# Editing a minibinder against QueE

The target is 7-carboxy-7-deazaguanine synthase (QueE) from Hyperthermus butylicus.

Target sequence: MSRSARRKTSALNTVLRVVEVFASIQGEGPFTGTYSVFVRLAGCNLRCPFCDTRYAWSLEAGKPLGVEELVEEIARYEPSLVVITGGEPLLQRHPLNSLVEGLESLGLRVQLETNGILPAPARDEQLWRVYHVVSPKDVPVRVPGAKLHPSWVDYARATGRAWFKFLVANEQHVREVAEYVAKLGIPRSRVYIMPLTPEKLDMKELLELHSRIASLAVKWRLNFSPRLHLLVQLP

Starting binder: SDEFKKRFEEVVRKMEELIRRYEETGDEKYLEEALRLAEEAVRLARESGDPELISEALNLLAIVYFLAGDFEEADRVLEEAMKIWEEH

Predicted starting complex, target first:
């Protein structure tokens, strides 16, 4: 059997470590506002101080679920978008490709959220055909070890299916993002800046932060990403 | 430092190829070799004295530990990477 055939045979028994599956609205990035099912995978290769999903850092936080079961569970929600997030989903790359295959066989649209440290999908992966929102953590927030893999820029250029989303708190951060994306050759049309939200903001403060970052997005000619789910108090 | 960066990048490329092979085949020999390369990357980074390179190497080692199911070791090296950053 070829390597591809062996891989496909084992995929029927492939297991993902899943923290939670739930329906909500995609609150961030290019698909903001879309009725979505979120699949949060366990495990992360970063320990960001501002992470609001720290409960997904350890692989042990995830329950083992078979890919086929998971596809069926997701399908029952009748989502307009399936958002695969985590932790860092690409740490479970092989079973993730199997999940994507199952979801695409049902005609479900898939978006991956990644910190971009692991390489972009290869042409022969199921992940090649889905959408990706890449959130580099080296600039401006400077999380240790968070170097964006250069293949993501090539992937975005080749496919048009990746966008880059950056957490920013102020104009200095926005300037740093602008310099970073220019250096890497990432066009502004693929770049989102998003408010870096402290853990405990009241609604007025959250709106004020959104207003400030949105104004900076206009000033710097970058796309703005809200954290819409926070504004409308959804998960 | 330029020489260390070139050696480090070469080791990282080999390690990434081994991880891909492991993901394609499930053959643990590729993961075992990736672990040795990740440990070599850490040694090279520490010899360089560059805290950014050390943090990058520790992140890569954590990825390999995670793939191997060594969750406590993955957590340990990630915490070490955060401590180095906080000191610099």
């Amino acid at each position: 059997m070829s390597r591809s055939a062996r891989r496909k045979t084992s995929a029927l028994n492939t297991v993902l470590r899943v923290v939670e599956v739930f329906a909500s609205i995609q609150g961030e990035g290019p698909f903001t506002g879309t009725y979505s099912v979120f699949v949060r995978l366990a495990g992360c290769n970063l320990r960001c101080p501002f992470c609001d999903t720290r409960y997904a850092w350890s692989l042990e936080a995830g329950k083992p679920l078979g890919v086929e079961e998971l596809v069926e569970e997701i399908a029952r929600y009748e989502p307009s978008l399936v958002v695969i997030t985590g932790g860092e989903p690409l740490l479970q790359r092989h079973p993730l490709n199997s999940l994507v295959e199952g979801l695409e066989s049902l005609g479900l649209r898939v978006q991956l959220e990644t910190n971009g440290i692991l390489p972009a999908p290869a042409r022969d992966e199921q992940l090649w055909r889905v959408y990706h929102v890449v959130s580099p953590k080296d600039v401006p927030v400077r999380v240790p070890g968070a170097k964006l893999h250069p293949s993501w820029v090539d992937y975005a250029r080749a496919t048009g299916r990746a966008w880059f989303k950056f957490l920013v708190a102020n104009e200095q951060h926005v300037r740093e993002v602008a310099e970073y994306v220019a250096k890497l050759g990432i066009p502004r049309s693929r770049v989102y800046i998003m408010p870096l939200t402290p853990e405990k903001l009241d609604m007025k403060e959250l709106l004020e932060l959104h207003s400030r970052i949105a104004s900076l997005a206009v000033k710097w000619r970058l796309n703005f990403s809200p954290r819409l789910h926070l504004l409308v108090q959804l998960p | 430092s330029d020489e260390f960066k070139k050696r480090f990048e070469e080791v990282v490329r080999k390690m990434e190829e081994l991880i891909r092979r492991y993901e394609e085949t499930g053959d643990e020999k590729y993961l075992e070799e990736a672990l040795r390369l990740a440990e070599e990357a850490v040694r090279l980074a520490r010899e360089s004295g560059d805290p950014e390179l050390i943090s990058e190497a520790l992140n890569l080692l954590a990825i390999v530990y995670f793939l191997a199911g060594d969750f406590e070791e993955a957590d340990r090296v990630l915490e070490e990477a955060m401590k180095i950053w906080e000191e610099h």

All structures and binding effects described here come from computation, not from measurement.

## 1. A62->G, A68->L, D70->R

Binder residues A62 and A68 in helix 3, and D70 in the following loop, have no steady target contacts. How does a mutant with A62->G, A68->L and D70->R compare with the starting binder?

It is predicted to underperform badly, so the start remains the parent sequence. No reliable bound arrangement emerges. Glycine may destabilize the helix, but the three effects cannot be separated.

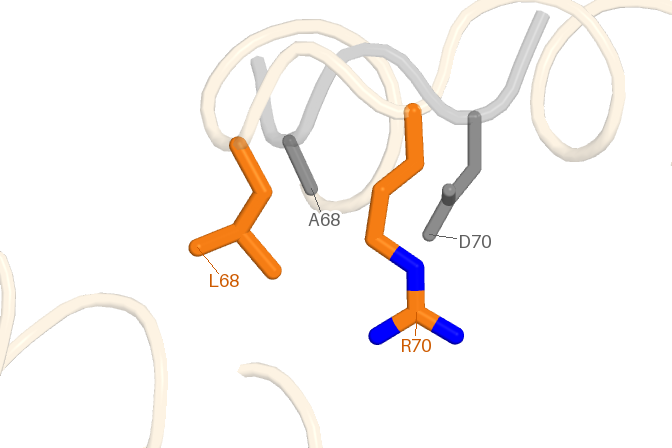
A68->L and D70->R, with old side chains gray and new ones orange; target residues, blue in other close-ups, are too distant to appear. These views use one predicted model apiece and draw its polar contacts as dashes; the text goes by what most predictions agree on, which may be fewer bonds.

## 2. M82->W

The binder's M82, in helix 4, rests against target R47, P49 and P144. Is M82->W a neutral change for binding?

Yes, it is predicted to be neutral, and M82 stays. Tryptophan keeps those contacts and hydrogen-bonds to the target's R47 backbone. The binder shifts and gains contacts elsewhere, without evident benefit.

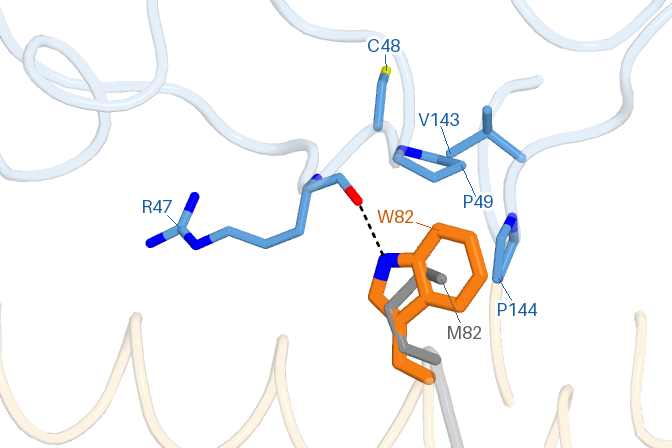
M82->W beside target R47, P49 and P144.

## 3. Y65->L, A68->K, D70->R

Like A68 and D70, the binder's Y65 in helix 3 lacks a steady target partner. After Y65->L, A68->K and D70->R, does the binder attach better?

No, it is predicted to attach less well, and the edits are dropped. The new residues also lack steady partners, so contacts do not explain the loss.

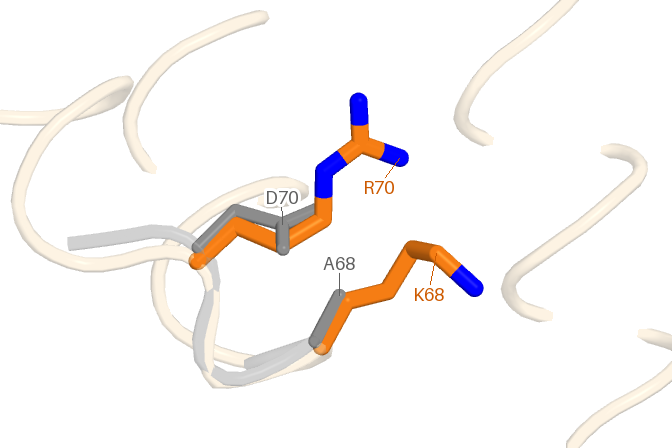
A68->K and D70->R, with no target residue nearby.

## 4. E16->Y

In binder helix 1, E16 hydrogen-bonds to target H149. What would you expect from E16->Y?

Expect stronger binding; this mutant becomes the parent sequence. Tyrosine hydrogen-bonds to the target's I117 backbone and lies against its P119 and H149. The likely advantage is a ring that covers those cyclic side chains while its hydroxyl reaches a polar partner.

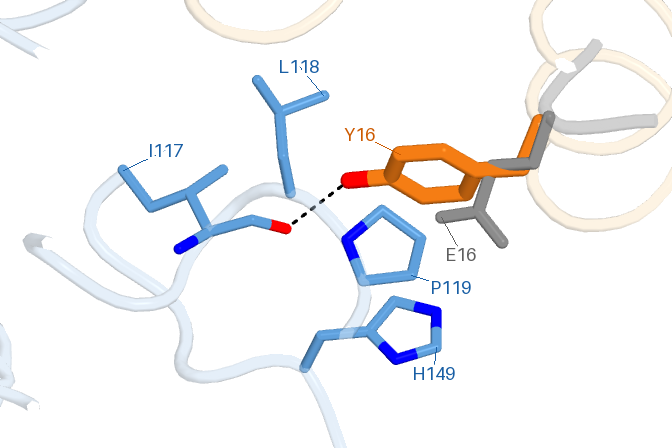
E16->Y beside target I117, P119 and H149.

## 5. Y16->E, Y65->L, A68->Q

Binder Y16 engages target I117, P119 and H149, while binder Y65 and A68 have no lasting partners. Should Y16->E, Y65->L and A68->Q go into affinity maturation?

No; together they undermine predicted binding. Glutamate only grazes target H149, and the other two residues form no steady contacts. Undoing the tyrosine's gain probably contributes.

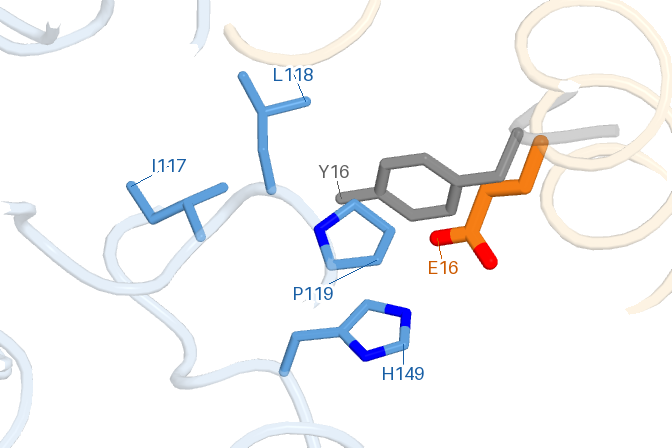
Y16->E near target I117, P119 and H149.

## 6. Y16->E, Y65->L, A68->L

Of these binder positions, again only Y16 holds the target, at I117, P119 and H149. Up, down or flat: where do Y16->E, Y65->L and A68->L send binding?

Down, in the prediction, so the parent sequence stands. Glutamate hydrogen-bonds to target H149, binder L68 brushes target R3 and R6, and binder M82 loses target P49. The hydrogen bond apparently cannot replace the ring, though the leucines may also carry a cost.

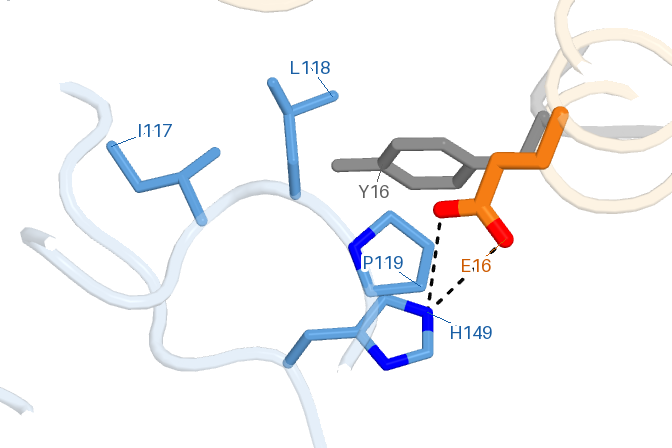
Y16->E with target I117, L118, P119 and H149.

## 7. E56->Y, A62->N

In binder helix 3, E56 lies against target K147 and A62 has no steady partner. How does a mutant with E56->Y and A62->N compare with the parent sequence?

It is predicted to outperform it, and both edits carry forward. Tyrosine retains target K147, while asparagine hydrogen-bonds to the target's N45 backbone. The binder shifts: its E23 gains a salt bridge to target R93, and its M82 leaves target P49. A ring may suit lysine's hydrocarbon stem, and an amide offers bonding that alanine cannot, but neither edit earns separate credit.

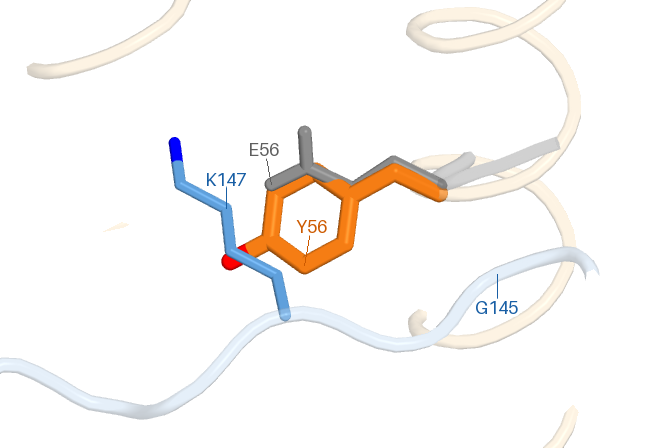
E56->Y beside target G145 and K147.

## 8. E24->R, F71->W

Binder E24 in helix 1 sits near the similarly charged target D124, and binder F71 in helix 4 touches target R6 and L59. Is combining E24->R and F71->W neutral?

No, it is predicted to be detrimental, and neither is kept. Arginine forms a salt bridge with target D124, but tryptophan retains only target L59. Binder N62 and I63 lose their hold on target N45, suggesting that the larger ring may disturb neighboring packing.

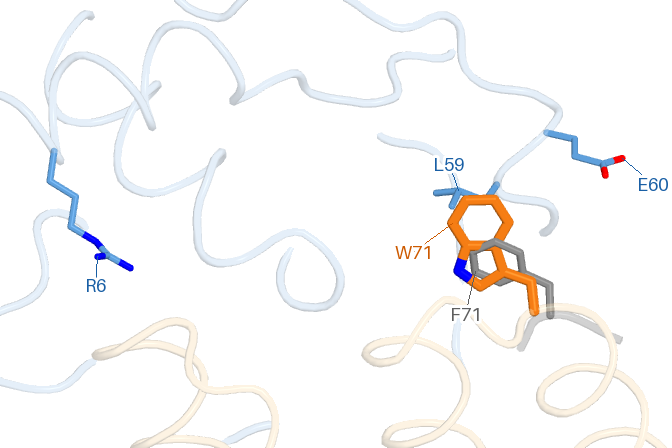
F71->W near target R6, L59 and E60.

## 9. E24->R, E52->D, F66->L

Binder E24 still faces target D124. In binder helix 3, E52 has no steady partner, while F66 covers target G43, L59 and L91. After E24->R, E52->D and F66->L, does the binder attach better?

No, modelled attachment is about as before, and the parent sequence stays. Arginine pairs with target D124, aspartate remains unengaged, and leucine meets target N45, L59 and L91. The binder shifts, gaining contacts near the target's N-terminus while losing some at target N45 and P144; these changes may cancel.

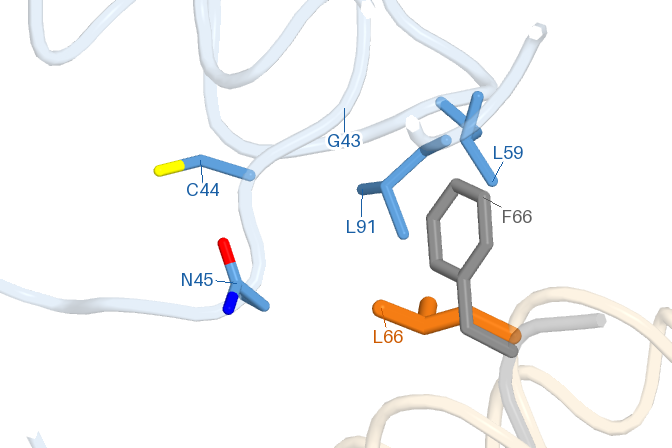
F66->L among target G43, N45, L59 and L91.

## 10. F71->W, M82->W

Binder F71 contacts target R6 and L59, and binder M82 contacts target R47 and P144. What would you expect from F71->W with M82->W?

Expect weaker binding; both edits are discarded. Binder W71 meets target L59 and E60, and binder W82 meets target P49 and P144, so each position loses an arginine contact. Both mutants containing F71->W fare worse, hinting that it is too bulky, although it is not tested alone.

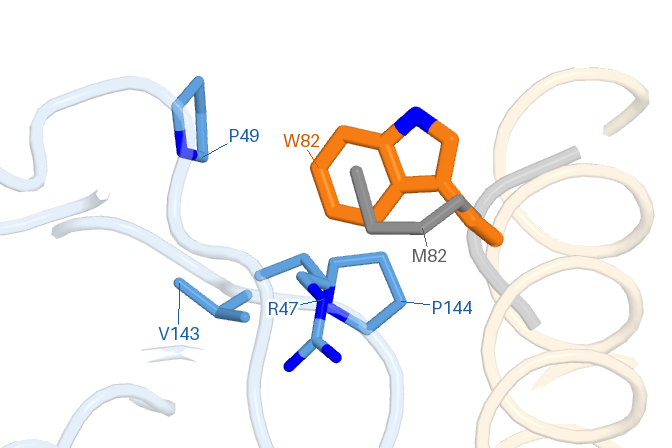
M82->W near target R47, P49 and P144.

## 11. A81->S, M82->W

In binder helix 4, A81 skims target P144, and M82 leans on target R47 and P144. Should A81->S and M82->W go into affinity maturation?

They are optional: predicted binding seems unaffected, and they are left out. Serine only brushes target P144 and G145, while tryptophan spans target R47, P49, V143 and P144. Methionine may already supply the packing that matters here.

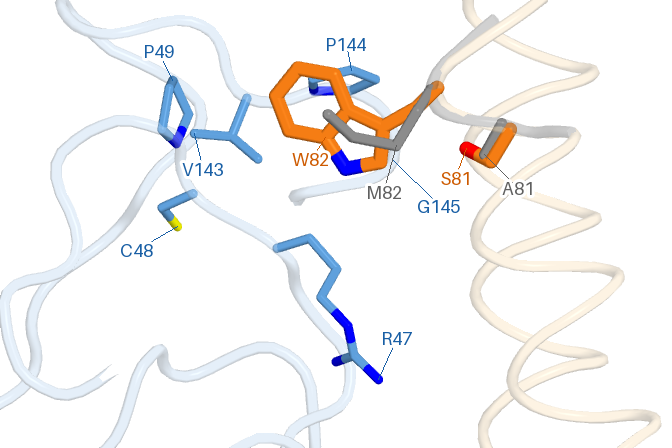
A81->S and M82->W beside target R47, P49, P144 and G145.

## 12. R20->M, E28->Y, L31->D

In binder helix 1, R20 forms a salt bridge with target D124. In helix 2, binder E28 hydrogen-bonds to target S4 and touches target K8, while binder L31 meets target R7. Up, down or flat: where do R20->M, E28->Y and L31->D send binding?

Up, by prediction, and all three join the parent sequence. Methionine settles against target R93 and P119, tyrosine has no steady partner, and aspartate grazes target R6. Binder Y56 and L67 gain target G145 and L91, respectively, while binder E23 loses its salt bridge and binder I63 loses target L118.

Methionine plausibly extends the nonpolar patch beside binder Y16 and removes a positive charge near target R93, but the helix 2 edits could matter too.

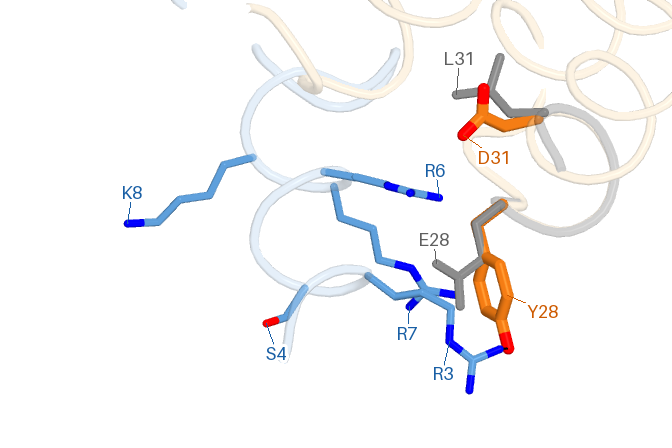
E28->Y and L31->D near target S4, R6, R7 and K8.

## 13. M82->W

Binder M82 still rests on target R47 and P144. How does M82->W compare with the new parent sequence?

It is predicted to match it and is not adopted. Tryptophan trades target R47 for P49 while keeping P144. Hydrogen bonds appear elsewhere, but binder N59 loses its bond to target N45. Extra bulk again seems to offer no net benefit.

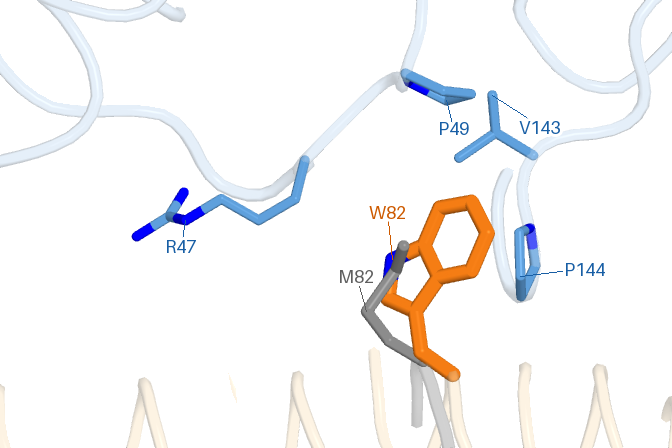
M82->W with target R47, P49, V143 and P144.

## 14. E24->R, W85->Y

Binder E24 now lacks a steady partner, while binder W85 in helix 4 lies against target R142 and P144. Is E24->R with W85->Y neutral?

Yes, the computed effect is neutral, leaving the parent sequence unchanged. Tyrosine keeps both contacts, suggesting that either aromatic ring can serve. Arginine again pairs with target D124, perhaps gaining little because water competes for surface charges.

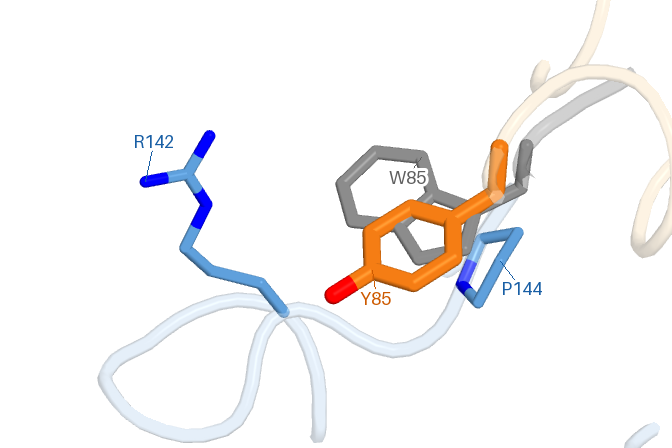
W85->Y beside target R142 and P144.

## 15. E52->D

Binder E52 makes no lasting target contact. After E52->D, does the binder attach better?

No, the prediction is that it probably attaches less well, so E52 stays. Aspartate has no steady partner either. Hydrogen bonds form near the target's N-terminus while some contacts with its N45, R47 and L91 disappear, but nothing at the edited position explains the result.

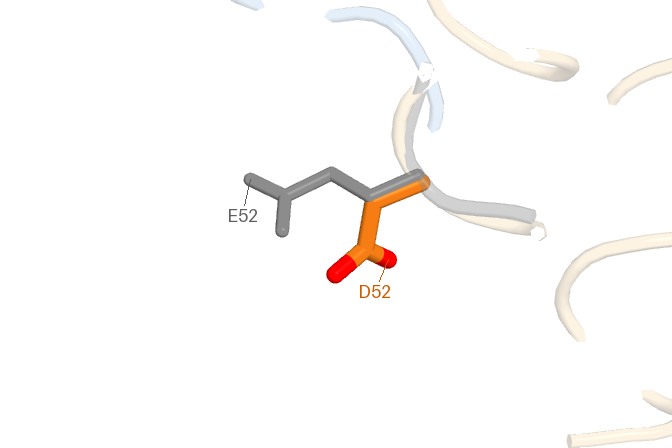
E52->D, with no target residue close enough to show.

## What the target wants from a binder

The best design is mutant 12, predicted to bind far better than the start. It carries E16->Y, R20->M, E28->Y, L31->D, E56->Y and A62->N.

Final binder: SDEFKKRFEEVVRKMYELIMRYEETGDYKYDEEALRLAEEAVRLARESGDPELISYALNLLNIVYFLAGDFEEADRVLEEAMKIWEEH

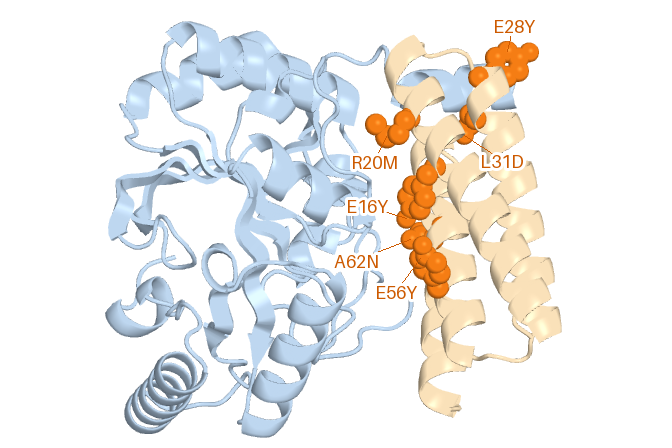
The final complex, with the target pale blue, the binder pale orange and side chains that differ from the start as orange spheres.

The predictions favor nonpolar packing on the target's loops, combined with hydrogen bonds to their backbone. The clearest case is binder Y16, whose ring and hydroxyl suit target I117, P119 and H149. Grouped edits support a flexible nonpolar M20 against target R93 and P119, an aromatic Y56 against target K147, and an amide at N62, which joins binder N59 in bonding to the target's N45 backbone.

The modelled interface also rests on hydrophobic binder residues: F66, L67 and F71 cover target L59 and L91; I63 and L78 meet target N45; and M82 and W85 flank target P144. The binder's acidic D70 and D75 pair with target R6 and R47, respectively.

The predictions give no reason to enlarge binder M82 or add a salt bridge from position 24, and they probably favor glutamate over aspartate at 52. They argue against losing Y16 and, with the caution that these were tried only in combinations, against A62->G, Y65->L, D70->R, F71->W and larger residues at binder position 68.